# Side-chain edits in a minibinder against MntA

The target was the protein adenylyltransferase MntA from Shewanella oneidensis.

Target sequence: MQQLNENKIIKLLRDNIPKLQLIYLFGSYSQGTQHRNSDIDIAVLAADTLDNIARWELAQKLASALDSDVDLVDLRSASTVLCQQVVTQGKQLWGTQQDDELFAVKTISMYQHLQAERQAIIDDVMANTAAKAHRGESL

Starting minibinder sequence: SPGYTDEERDEMLAYLQSEEPGSPEDNRRRLRRIVAILQRAAADRPAWQAALAALRALVDRGSKSSLRQHKAFLRGILEEVGPAPQ

Here is the predicted structure of the unmutated complex.
């Protein structure tokens, strides 16, 4: 198994991201299923959304420092599905317990809302299919 | 003014949103193509030109790099540039 220098990750991220609140490791490295070619999946939360270029350049700086491919995710702009994965499968590397718990509660709530909306859309599609004799022509 | 056509958008999104791993050679070809489109479409944005050039250099060297991270970066630029206004 590859060993990961978590302190180097924490230092680089804290030095380069203002108002940083949380760092997670997720994916194969958080679950101990990594191989030598696995990406290192890192997620961060800060008070503001990261600039796209700055995030990409920081990911390249991490990859160089760790001599591995890095995927750096900004949780403020990530999909609800990805945030759910990080919360349920990730390992917190840095941040307060309060910030972690607040992010987890928000993410679980958003995920439950997303699943309810998907069900409502599926139900509407099924109802439209059943009623197409009268309604469905001009959509 | 700068921007990309609807055809260019569809081509870029088809690749950038795909989770298929693809071959390394196909990925290099696709990434080079998308960098070229975005460099033209965002010609008035020097910071993006520098970052796009850096990505192209990594691709040309055959450097091992996170495909997901590069796709996310390019999707972000695509969204900020947007199509030309009508």
């Amino acid at each position: 198994m590859q060993q990961l220098n978590e302190n180097k990750i924490i230092k680089l991220l804290r030095d380069n991201i203002p108002k940083l609140q949380l760092i997670y490791l997720f994916g194969s490295y958080s679950q101990g299923t990594q191989h030598r070619n696995s990406d290192i999946d890192i997620a961060v939360l800060a008070a503001d959304t990261l600039d796209n270029i700055a995030r990409w350049e920081l990911a390249q700086k991490l990859a160089s420092a760790l001599d591995s491919d890095v995927d750096l995710v900004d949780l403020r702009s990530a999909s609800t599905v990805l945030c759910q994965q990080v919360v349920t499968q990730g390992k917190q590397l840095w941040g307060t317990q309060q910030d972690d718990e607040l992010f987890a509660v928000k993410t679980i709530s958003m995920y439950q809302h997303l699943q309810a909306e998907r069900q409502a859309i599926i139900d509407d599609v099924m109802a439209n299919t059943a009623a197409k004799a009268h309604r469905g022509e001009s959509l | 003014s700068p921007g990309y056509t609807d055809e260019e958008r569809d081509e870029m999104l088809a690749y950038l949103q795909s989770e298929e791993p693809g071959s390394p050679e196909d990925n290099r070809r696709r990434l080079r193509r998308i960098v070229a489109i975005l460099q033209r479409a965002a010609a008035d944005r020097p910071a993006w030109q520098a970052a796009l050039a850096a990505l192209r250099a990594l691709v040309d060297r055959g450097s091992k790099s996170s495909l997901r991270q590069h796709k996310a970066f390019l999707r972000g630029i695509l969204e900020e540039v947007g199509p030309a206004p009508q």

Nothing here was measured in an experiment; every structure and outcome was a computational prediction.

## A47L

When A47L was modeled, the complex was destabilized relative to the starting design, our first incumbent. Neither alanine nor leucine at this position in the binder's third helix gave a reliable placement on MntA, so contacts could not explain the decline.

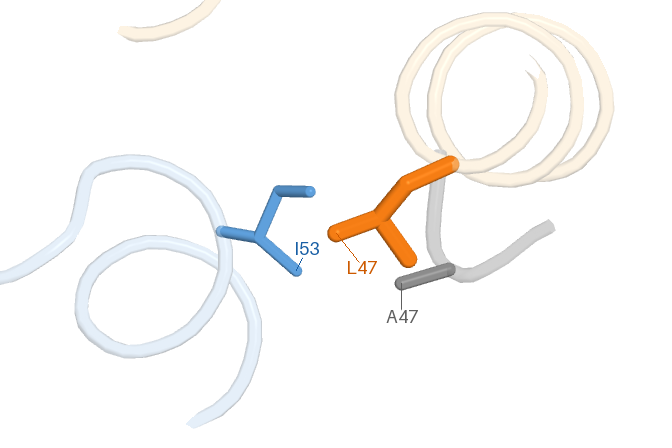
A47L near target Ile53, with the old side chain in gray, the new one in orange and the target in blue. Each close-up shows one of several predicted models, with close polar atoms joined by dashes; the text counts only contacts that most of the models share.

## S66K

As long as S66K was included, the binder was predicted to underperform the incumbent. The edit put a long, positive side chain into a binder loop, but the docking was uncertain before and after, leaving the cause open.

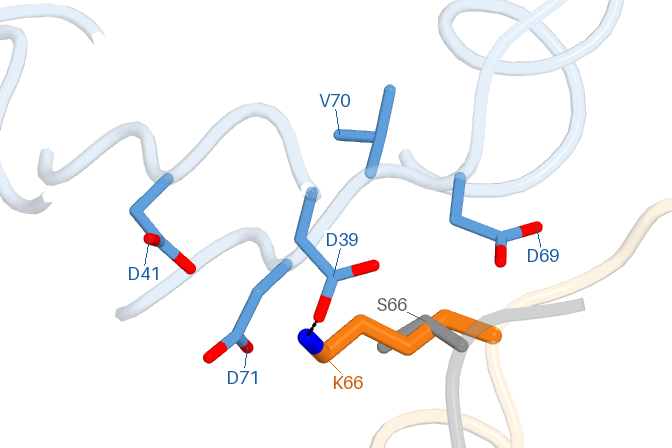
S66K with target Asp39, Asp41, Asp69, Val70 and Asp71.

## Q69R

Q69R appeared, by computation, to make the binder less potent than the incumbent. With either glutamine or arginine at this spot in the binder's fourth helix, there was no trustworthy interface to interpret. The starting design stayed.

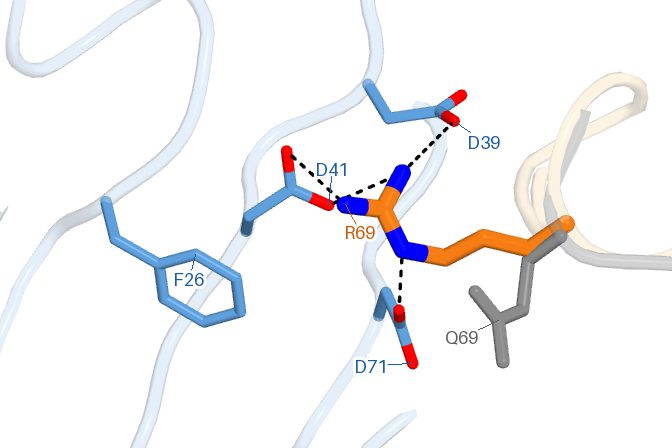
Q69R, with the old binder laid onto the new pose, near target Phe26, Asp39, Asp41 and Asp71.

## A47R

As for A47R, predicted binding improved. The binder now took up a well-defined pose, in which its Arg47 formed a salt bridge with target Asp51 and rested against target Ile53. Arginine plausibly suited this spot because it offered a charged tip to the acid and a hydrocarbon stem to the isoleucine. This variant became the incumbent.

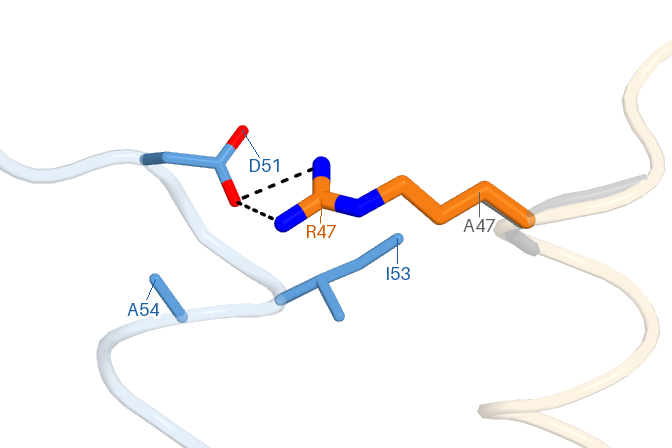
A47R beside target Asp51, Ile53 and Ala54.

## R47I

In our computational screen, R47I was predicted to weaken binding greatly. Binder Arg47 had engaged target Asp51 and Ile53, and with isoleucine the pose became uncertain again. Like leucine earlier, isoleucine offered hydrophobic surface without a charge, which apparently was not enough.

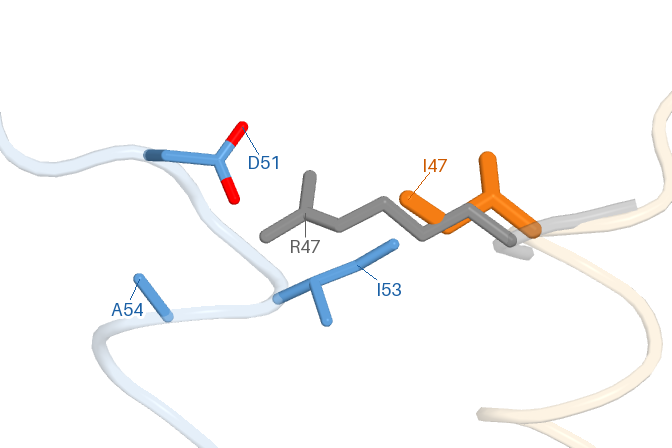
R47I beside target Asp51, Ile53 and Ala54.

## L55V

With L55V in place, the modeled binder fell far below the incumbent. Leu55, in the binder's third helix, had lain against target Trp56, whereas the valine variant could not be placed with confidence. Valine, being shorter and branched next to the backbone, may have reached the ring poorly and suited the helix less.

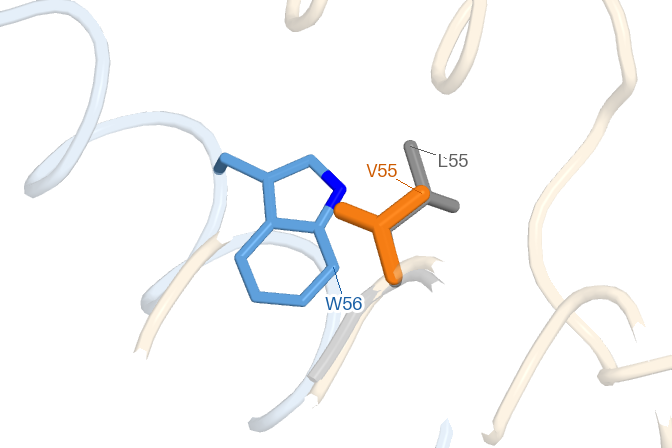
L55V next to target Trp56.

## R47G

When R47G was modeled, the complex was severely destabilized. Glycine left the binder no side chain for target Asp51 or Ile53, and no dependable pose emerged. Its flexibility may also have loosened the helix, although the missing charge was what it shared with alanine, leucine and isoleucine.

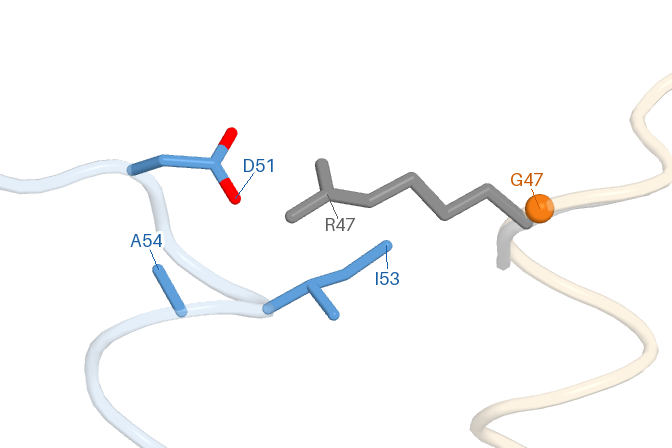
R47G beside target Asp51, Ile53 and Ala54.

## A54R

As long as it carried A54R, the binder was expected to outbind the incumbent. Position 54, in the binder's third helix, touched target Trp56 as both alanine and arginine, so no new partner explained the gain. The longer chain may have covered more of the ring, or its charge may have suited nearby target Glu57. The new incumbent carried A47R and A54R.

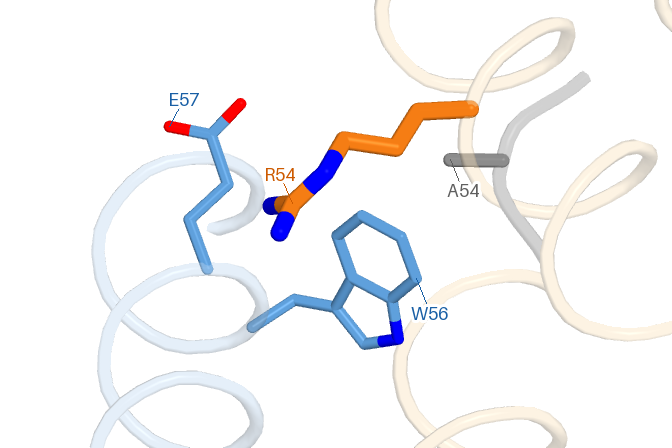
A54R with target Trp56 and Glu57.

## K64F

K64F seemed to leave the binder about as potent as the incumbent in the predictions. Lys64, in a binder loop, had hydrogen-bonded to the backbone of target Asp67 and leaned on that residue and target Ser68. Phenylalanine found no lasting partner, while binder Ser65 gained a hydrogen bond to target Asp69, perhaps in compensation. The edit was not kept.

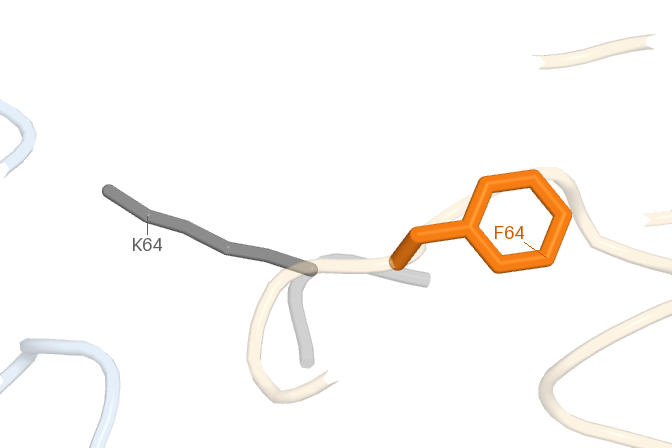
K64F, with the old binder laid onto the new pose and no target residue close enough to draw.

## L55H

In the case of L55H, predicted binding suffered badly. Where binder Leu55 had met target Trp56, histidine brought a polar ring, and the complex lost its clear arrangement. Together with the valine result, this suggested that both the shape and the nonpolar character of leucine mattered.

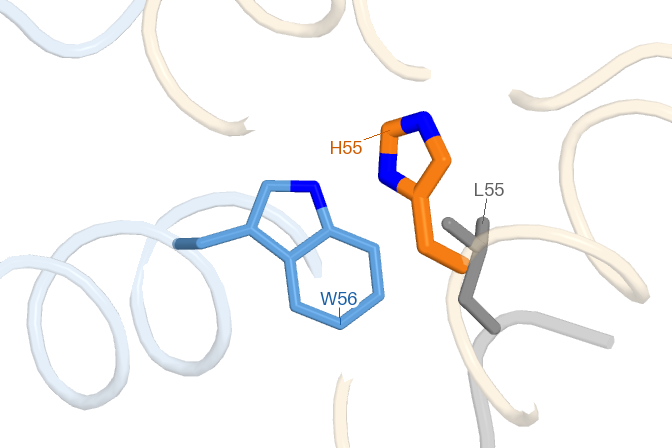
L55H next to target Trp56.

## R68K

In our screen, R68K was predicted to leave binding about unchanged. Arg68, in the binder's fourth helix, had formed salt bridges with target Asp39 and Asp41; lysine instead lay against target Asp71 and paired with its charge. This acidic patch seemed able to accommodate either positive side chain. The incumbent kept arginine.

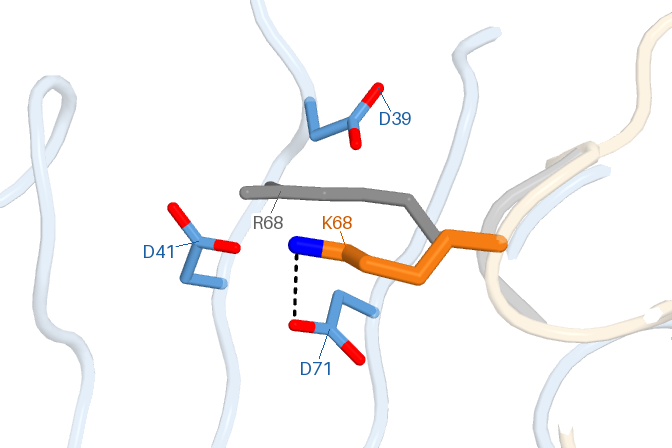
R68K among target Asp39, Asp41 and Asp71.

## F73W

With F73W in place, the binder was computed to underperform the incumbent by a wide margin. Phe73, in the binder's fourth helix, had nestled against target Ile53 and Trp56, with a backbone hydrogen bond to target Asn52. Tryptophan yielded no credible pose, possibly because its larger ring system did not fit that space.

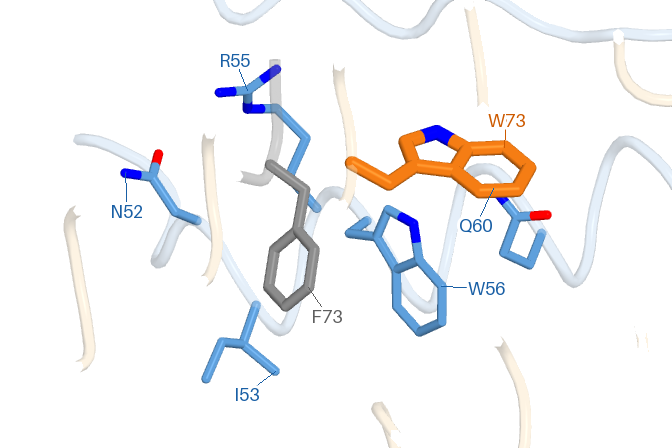
F73W with target Asn52, Ile53, Arg55, Trp56 and Gln60.

## K64Y

When K64Y was modeled, the complex was destabilized. Lysine had contacted target Asp67 and Ser68; tyrosine touched target Ala63, Ser64 and Asp67 and hydrogen-bonded to the last. Binder Ser65 gained a hydrogen bond to target Gln60, and binder Gln69 came against target Trp56.

However, binder Gln69 lost its hydrogen bonds to target Arg55 and Asp71, and binder His70 lost its bond to target Trp56. The loop's new contacts may have come at the expense of more valuable ones in the fourth helix.

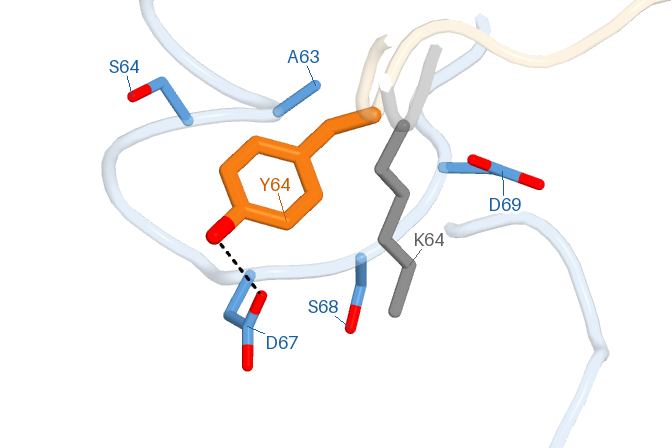
K64Y with target Ala63, Ser64, Asp67, Ser68 and Asp69.

## Q69R alongside A47R and A54R

As long as Q69R was included in this background, the binder was predicted to trail the incumbent badly. Binder Gln69 had hydrogen-bonded to target Arg55, Asp71 and the backbone of Leu72, while touching target Ala59. The arginine variant had no reliable pose. A glutamine amide can both donate and accept hydrogen bonds, a role that the longer, positive arginine probably could not fill.

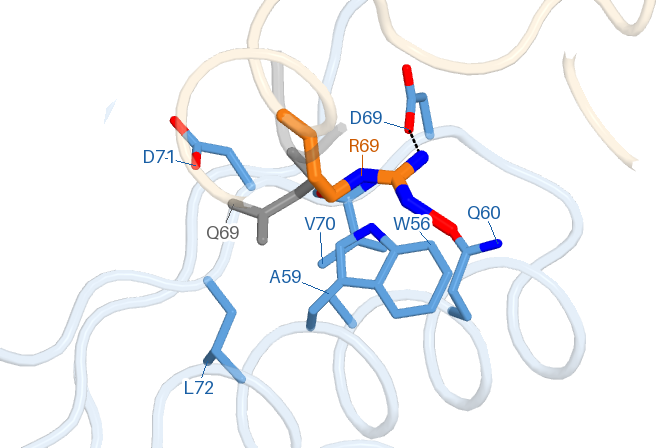
Q69R with target Trp56, Ala59, Gln60, Asp69, Val70, Asp71 and Leu72.

## R54K

R54K appeared to leave predicted potency level with the incumbent's. Lysine kept the contact with target Trp56 and added a salt bridge to target Glu57. Binder Ser65 gained a hydrogen bond to target Gln60, and binder Ser66 reached target Asp39 and the Val70 backbone, but binder Gln69 lost its bond to target Asp71. Either long, positive residue seemed to serve, and arginine stayed.

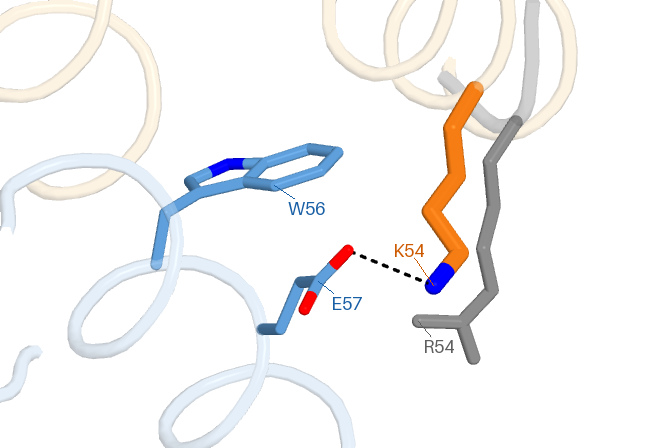
R54K with target Trp56 and Glu57.

## W48I

As for W48I, predicted binding improved greatly. Trp48, in the binder's third helix, had pressed against target Ile53, which the new isoleucine only grazed. Elsewhere, binder Ile77 now met target Ile53, and binder Gln69 settled against target Leu72. Removing the bulky ring may have let the fourth helix seat better. W48I joined A47R and A54R in the incumbent.

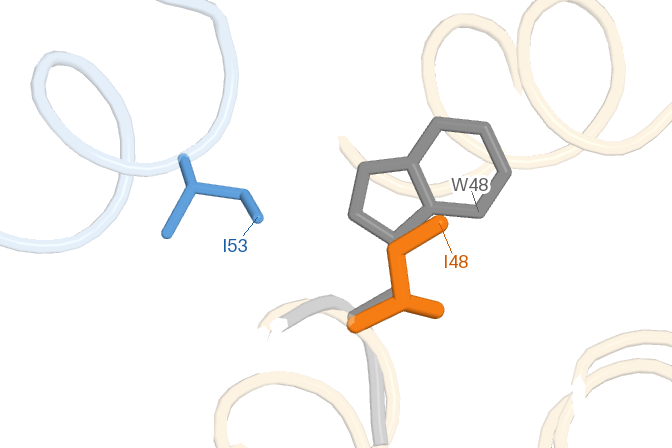
W48I near target Ile53.

## F73I

In our computational screen, F73I was predicted to weaken binding sharply. Isoleucine still touched target Asn52, Ile53 and Trp56, but without the backbone hydrogen bond to Asn52. Binder Gln69 lost its bond to target Arg55 and its contact with target Ala59, gaining a bond to the target's Val70 backbone, and binder Ser65 rearranged against target Asp69. With tryptophan also disfavored, the site seemed to need phenylalanine's particular size and flatness.

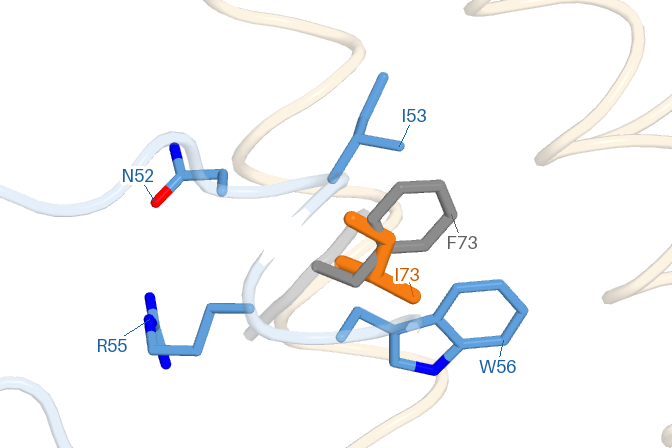
F73I with target Asn52, Ile53, Arg55 and Trp56.

## H70F

With H70F in place, the modeled binder performed far worse than the incumbent. His70, in the binder's fourth helix, had both touched target Trp56 and hydrogen-bonded to it; phenylalanine kept only the packing. Binder Arg54 moved from target Trp56 to Gln60, binder Gln69 left target Ala59, and the binder's loop reshuffled its hydrogen bonds. Histidine's polar ring probably helped hold the interface in register.

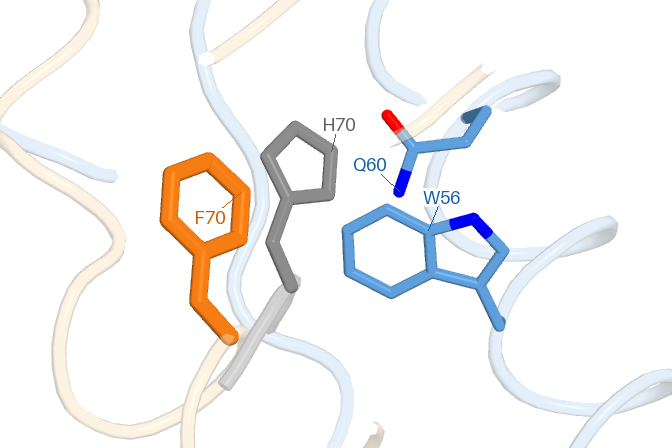
H70F with target Trp56 and Gln60.

## A47R, W48I and A54R together

The best design overall combined A47R, W48I and A54R. It had a confidently modeled interface and was predicted to bind far better than the start.

Final sequence: SPGYTDEERDEMLAYLQSEEPGSPEDNRRRLRRIVAILQRAAADRPRIQAALARLRALVDRGSKSSLRQHKAFLRGILEEVGPAPQ

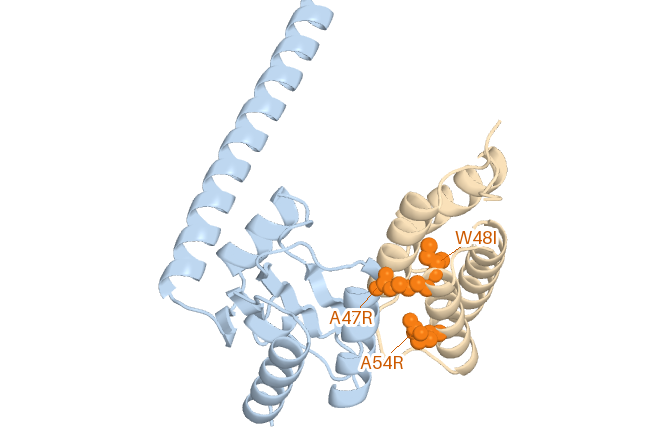
The whole final complex, with the target in pale blue, the binder in pale orange and the side chains that differ from the start as orange spheres.

So what did MntA want from a binder? The predictions favored close packing around target Trp56, supplied by binder Arg54, Leu55, Leu58, His70 and Phe73, and around target Ile53, supplied by binder Arg47, Ala51, Phe73 and Ile77. They favored positive side chains near the target's acids: arginine at binder position 47 for target Asp51, and arginine or lysine at binder positions 54 and 68. They also favored specific hydrogen-bonding groups, namely glutamine at binder position 69 and histidine at 70.

The binder residues to avoid, among those tried, were nonpolar ones at 47, bulky tryptophan in place of isoleucine at 48, valine or histidine at 55, tyrosine at 64, arginine at 69, phenylalanine at 70, and tryptophan or isoleucine at 73. More contact at the edited position did not reliably mean stronger predicted binding; the fit of the rest of the interface seemed to matter too.